A tyrosine on an exposed strand sat at the centre of this site on the target, a calcineurin-like phosphoesterase domain-containing protein, offering its backbone for pairing and its ring for packing.

The target sequence was: MKYFVTSDTHFLHQRVMEFDSCQKHRSQYDHNLDSMNAGIIAEWNSVVSPADTVFHLGDIACTNDKNINNLLPDILNMLNGHIILVRGNHDTRTTVRIMKEFYHEVVDYYELRHNKNLICMSHYQFAKWNRKHHGSVQLFGHAHGTTQQLFGRQLDVGWDVWGRLLPLEEAYRIAMSFAIDSGE

The starting 63-residue minibinder was: DDEEIVRAFSFDGDLDDLTDGDVKPFKDVDGNGDFVLVKYDGEFYLYAYDEDDDEYYLIAVFR

This is the structural model for those sequences.
């Protein structure tokens, strides 16, 4: 069993393909919603096995409640692995309910021990986090790669930054390469 | 292997519904611990209670 991390897949979200910050990895879909959803699912399943766990740091899907009820179940049926959703600002009660009906987990914050260190996971970039000055790592999303400053060992794991899920170990090693207090 | 959950929690409601001065106590997903989310001056402050020291300590600040 392996761990992966991502954020801000924005399934079902037509308008996300219009955002300037989202062009790097979404312009290939030519504003076609079905192409975007299928492309993200294909990339996800290319690395995630059914026994694996994915930390999704929020904004998994963005559309109205009718489309969420009608379409999100089909997407979840096609995604490999167990999802731990760390809720973002677009993850509505309806989205949360459907995620739980598929036996996925939903939280607002997740703190994981890794190599005698901490990985703090949230949708939002933290200015301070638990044991930051001791070298703990923060993983986040939300900003679609537009964050101007890092406050230490933290990483935007969003889909618009990487165009793929990161193995948790890779995300950890990247964040650990930064200075502990490099955000002043 | 080396991965172990330290804590996870869910807020009741949405962060967008909080206004400056709001203080929201809560428990982790298993009903354990004592946590407080404070919104002040456009920022969120998240505290955890330490039973040994009988005090809250800061675990996150964000916007």

All structures and binding outcomes here were computed, and none was measured.

That tyrosine was Y109. The binder's first strand, E4 to F9, ran alongside target residues D108 to R113, while its fifth strand, through I59 to F62, met target residues between Y124 and N130. Each candidate was built on the best design so far, the template, and compared with it.

The first candidate combined two loop substitutions, E3R and F11D. Binder E3 had rested against target Y3 and L112 and hydrogen-bonded to H114, while binder F11 lay against target D108 and bonded to it through the backbone. Against the template, predicted binding was far worse. No reliable pose emerged. An aspartate beside D108 could have been repelled, but the two substitutions could not be judged separately.

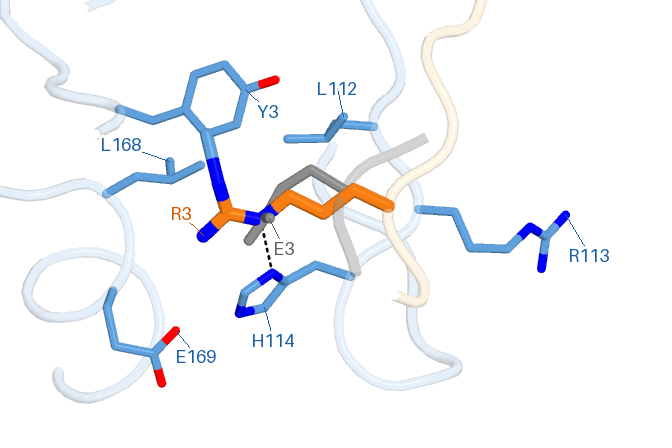
E3R near target Y3, L112 and H114, with the old side chain gray, the new one orange and target residues blue. These views use one predicted model apiece and draw its polar contacts as dashes; the discussion ignores those that don't recur across predictions.

E4A shortened a first-strand glutamate that had both paired with the backbone of target R113 and formed a salt bridge with its side chain. The substitution made predicted binding weaker. Alanine kept the pairing but gave up the salt bridge, the likeliest cause. Binder S10 also lost its hydrogen bond to the backbone of target V106.

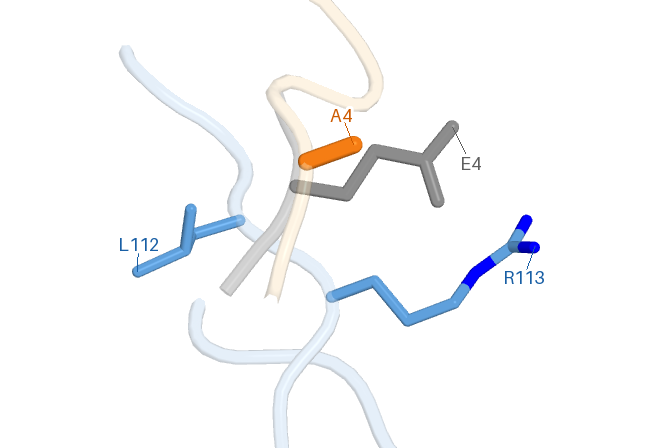
E4A beside target L112 and R113.

F9H and G13D came together. Binder F9 had paired with target D108 and Y109 and leaned on the tyrosine, and the backbone of loop residue G13 had bonded to target R87. In this mutant, computed binding was greatly diminished. The binder could not be placed with confidence, so contacts gave no explanation. A more polar ring or a less flexible loop might have been responsible.

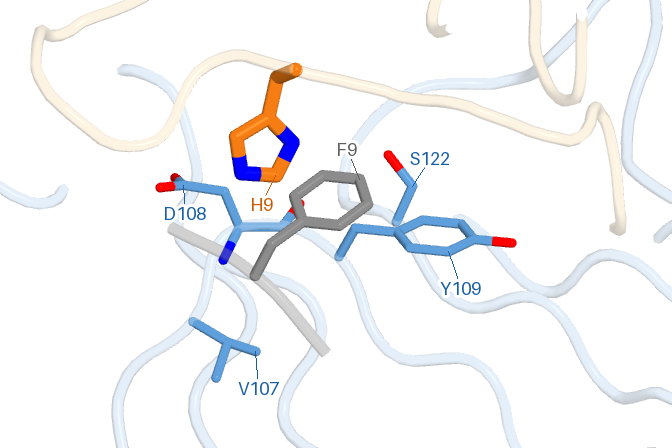
F9H, laid onto the earlier design's pose, near target V107, D108 and Y109.

I59V trimmed a fifth-strand residue that had packed against target N130 and paired with its backbone. As modelled, it appeared to impair binding severely. The complex had no dependable arrangement, a striking response to losing one methyl group. The full isoleucine may have been needed to seat this strand.

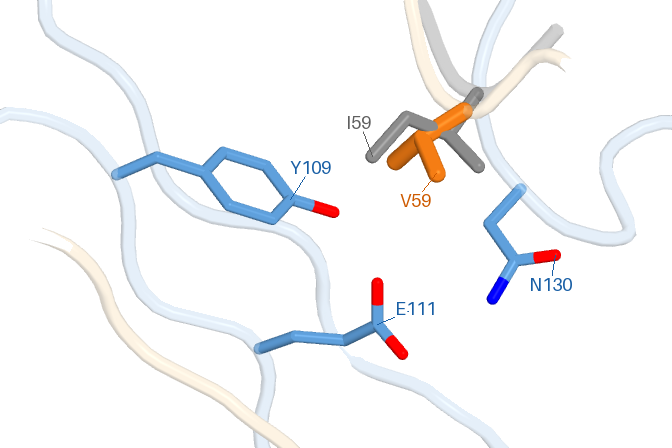
I59V among target Y109, E111 and N130.

F9I put a branched aliphatic side chain where the binder's phenyl ring had met target Y109. This variant was predicted to be a stronger binder than the template, and replaced it. Isoleucine retained the pairing with D108 and Y109 and the packing on the tyrosine, although binder S10 lost its bond to target V106. The contacts showed no obvious gain, so isoleucine's preference for strands, or a closer fit, was my best guess.

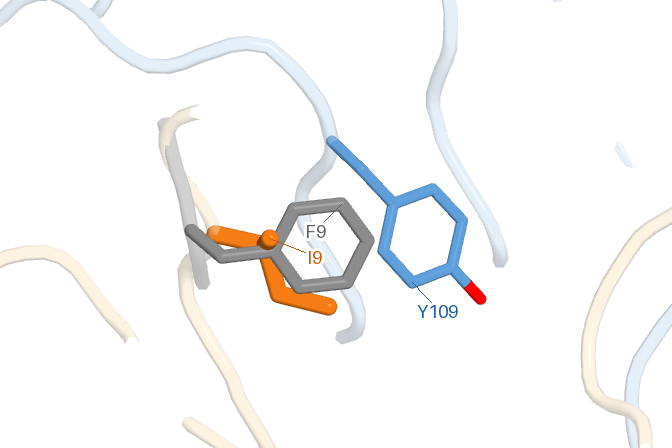
F9I against target Y109.

D2K and D14E altered two binder loop residues, of which D2 had only grazed target R113 and D14 had formed a salt bridge with target R87. When they were introduced, predicted binding was essentially unchanged, and neither was kept. K2 stayed at the margin, while the longer E14 reached target R93 as well as R87. The added salt bridge may have been worth little, or been offset by the lysine.

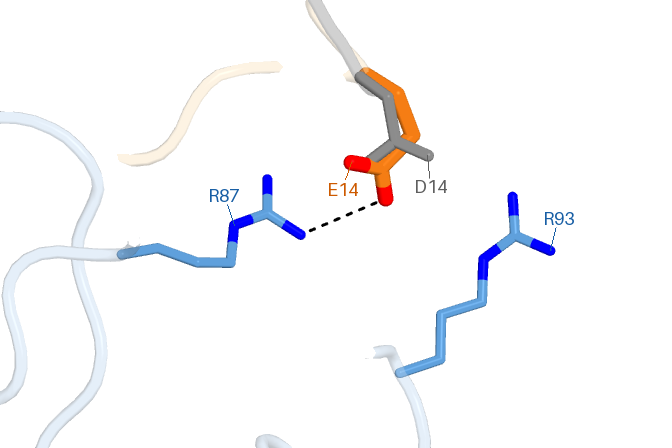
D14E with target R87 and R93.

The next candidate carried E3D and G13F, changing the glutamate beside target Y3, L112 and H114 and the glycine whose backbone bonded to target R87. The computed comparison came out better, and both substitutions joined F9I in the template. D3 kept the old contacts and added packing against H114, F13 kept the backbone bond, and binder S10 regained its bond to target V106. The shorter acid may have nestled closer, but neither substitution was tested alone.

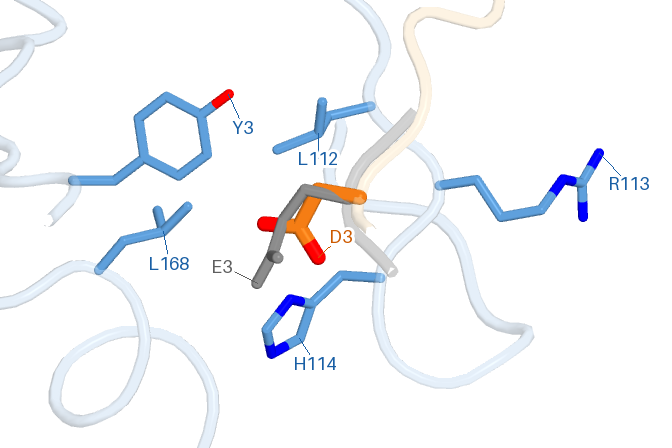
E3D beside target Y3, L112 and H114.

V6K and L58H changed both contacting strands. Binder V6 had paired with target E111 and packed against E111 and R113, whereas binder L58 had scarcely reached target K128. Together they made predicted binding far weaker. No trustworthy pose remained. Lysine might have been repelled by R113, or histidine might have unsettled the binder's own sheet.

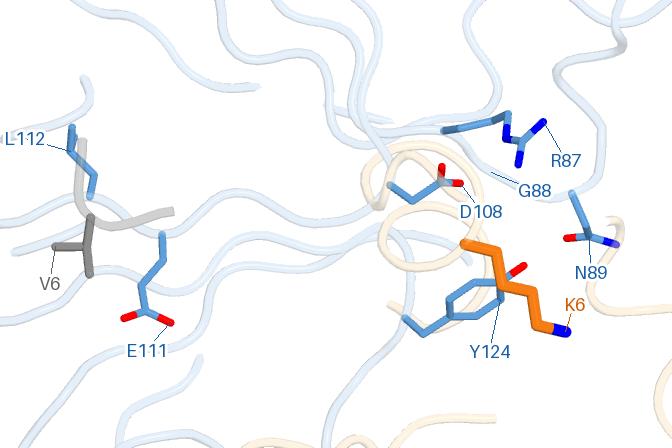
V6K, laid onto the earlier design's pose, with target residues including D108, E111 and L112.

I9V and A60V shrank the binder side chain on target Y109 and enlarged the fifth-strand one on target F126. The double mutant showed sharply diminished binding in the model. V9 nevertheless kept its contacts, and V60 touched Y109 as well as F126. Elsewhere, binder V6 gained target L118, and binder I59 stopped packing on target N130. Shifting bulk around the tyrosine may have disturbed the fit, through either substitution.

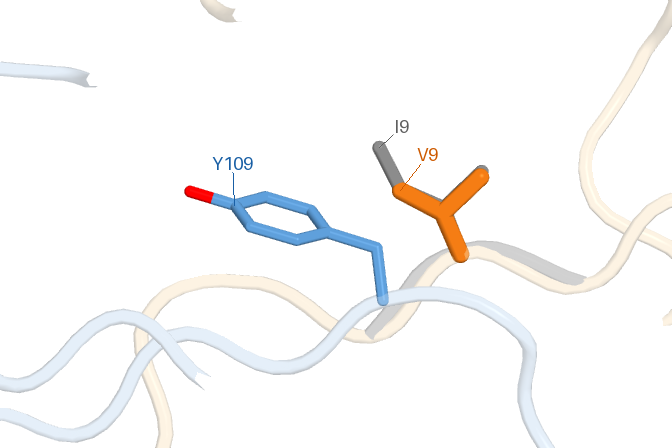
I9V next to target Y109.

I9V was then combined with A8H, at neighbouring binder positions that had rested on target Y109 and Y110, respectively. Modelled together, they appeared to impair binding greatly. H8 added target V107, V9 kept its partners, and binder V6 again reached target L118, so the contacts did not explain the loss. Suspicion fell on I9V, common to both candidates though never isolated, and suggested that strand preference alone was not enough there.

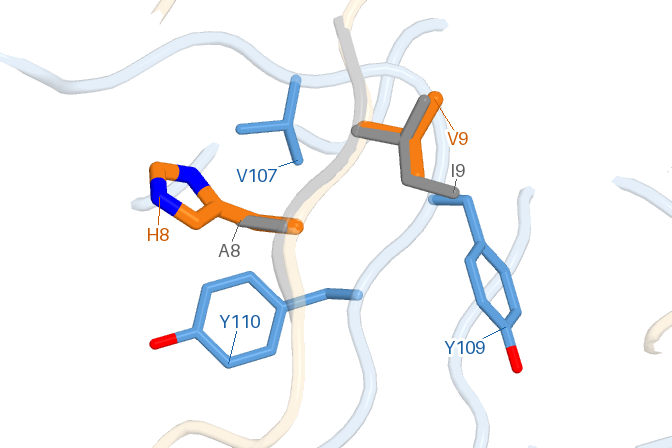
I9V and A8H with target V107, Y109 and Y110.

A60Y placed a large ring where the binder's methyl group had touched target F126. The variant was expected to be a much weaker binder than the template. It had no convincing docked arrangement. Limited room at this position would fit both this result and that of the candidate containing A60V.

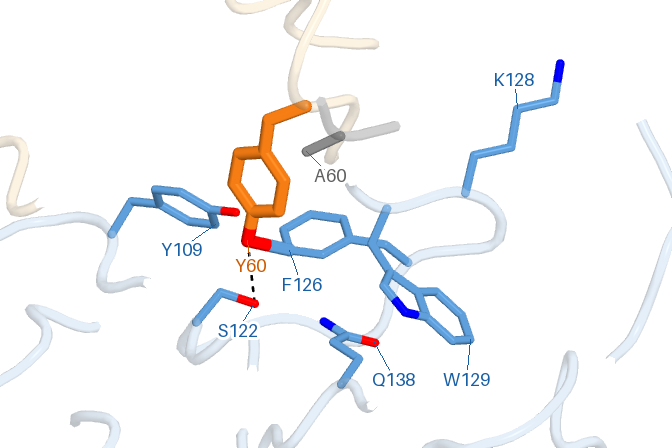
A60Y among target Y109, F126, K128 and W129.

I5E put a charge on a first-strand residue that had lain against target Y110. With it in the template, computed binding was left about the same, and it was not retained. Glutamate still packed on Y110 and added a hydrogen bond to it, while binder V6 picked up target L118. However, the new acid sat close to target E105, and repulsion may have cancelled the gains.

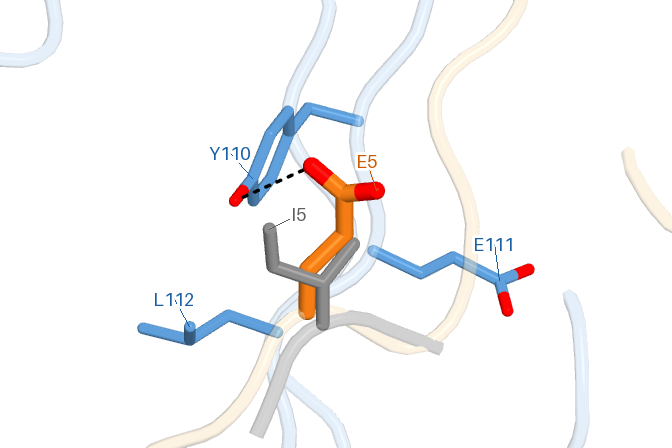
I5E beside target Y110, E111 and L112.

I5V shortened that same isoleucine on target Y110, and came with D34P in a binder loop that had no persistent contact with the target. Relative to the template, the prediction was better, and both were carried forward. V5 still packed on Y110 and P34 gained no lasting partner, leaving the improvement unexplained by contacts. Valine may have fitted more neatly, or proline may have stiffened the loop.

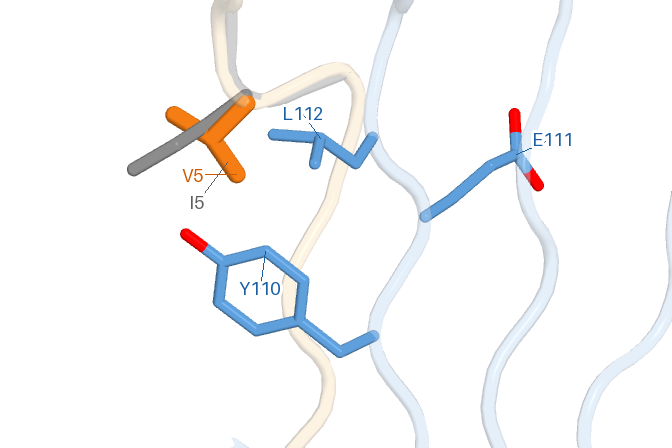
I5V beside target Y110, E111 and L112.

V6E and L15F replaced the binder valine against target E111 and R113 and the loop leucine against target Y124. They made predicted binding no different, and the template stood. E6 kept its backbone pairing, packed on target E111 and L118 and formed a salt bridge with R113. F15 stayed on Y124, and binder L58 settled against target K128. Binder F13 and D14 both let go of target R87, however, so gains and losses may have balanced.

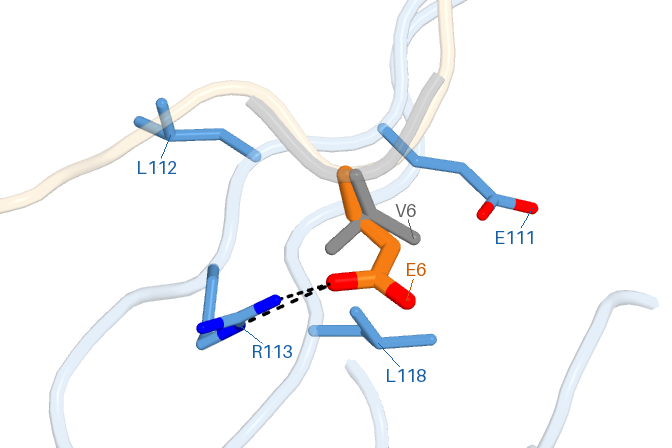
V6E with target E111, R113 and L118.

D3H and A8W introduced rings where binder D3 had met target Y3, L112 and H114 and binder A8 had met target Y110. In this mutant, modelled binding was preserved at about the same level, and neither was adopted. Both kept their contacts, with H3 adding target L168 and W8 adding target V107, and binder V6 also reached target L112. There seemed to be room for bulk here, but little reward for it.

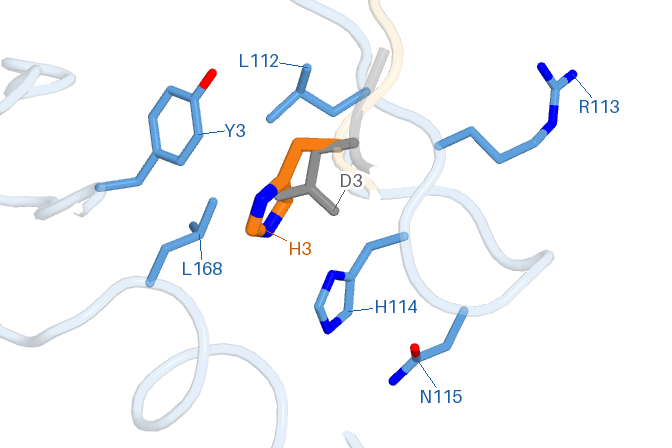
D3H among target Y3, L112, H114 and L168.

E4Q and L15W neutralised the binder's salt-bridge partner for target R113 and enlarged the leucine on target Y124. In the model, the pair appeared to impair binding. Q4 kept only its backbone pairing, W15 remained on Y124, and binder F13 and D14 lost target R87. The earlier E4A result pointed to the missing charge, though tryptophan could also have contributed.

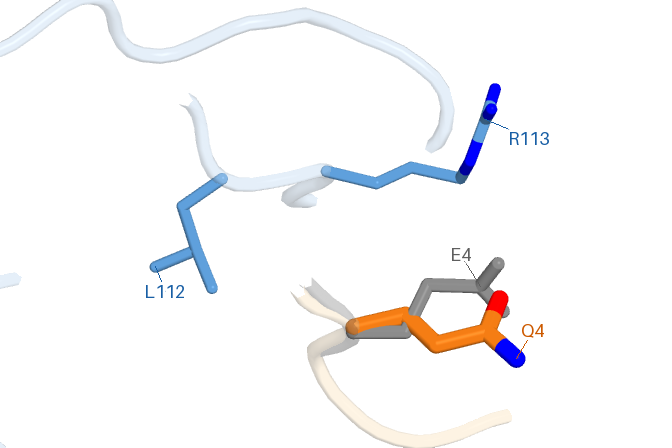
E4Q beside target L112 and R113.

The best design overall carried E3D, I5V, F9I, G13F and D34P. It was predicted to bind far better than the starting design, with a confidently modelled interface.

Its sequence was: DDDEVVRAISFDFDLDDLTDGDVKPFKDVDGNGPFVLVKYDGEFYLYAYDEDDDEYYLIAVFR

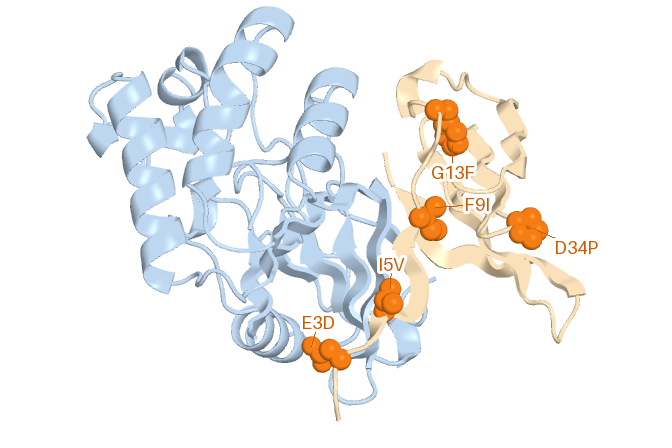
The whole final complex, with the target pale blue, the binder pale orange and the side chains that differ from the start as orange spheres.

The predictions favored a binder that paired one strand with target D108 to R113 and another with target A127, K128 and N130. Along those strands they favored glutamate at binder position 4 for target R113, isoleucines at 9 and 59 against target Y109, and a small alanine at 60 against target F126. Binder R7 on target E111, D14 on target R87, V61 on target K128 and F62 on target Y124 and F126 also carried the interface, though their individual worth was not tested. Aspartate at 3 with phenylalanine at 13, and valine at 5 with proline at 34, were supported only as pairs.

The predictions argued against removing the charge at binder position 4, shortening 59 or putting a large ring at 60. With less certainty, because each came with a second substitution, they also disfavored histidine or valine at 9, a positive charge at 3 or 6, and aspartate at 11 or 13. Extra contacts alone did not reliably improve predicted binding, and a close fit around target Y109 seemed to matter more.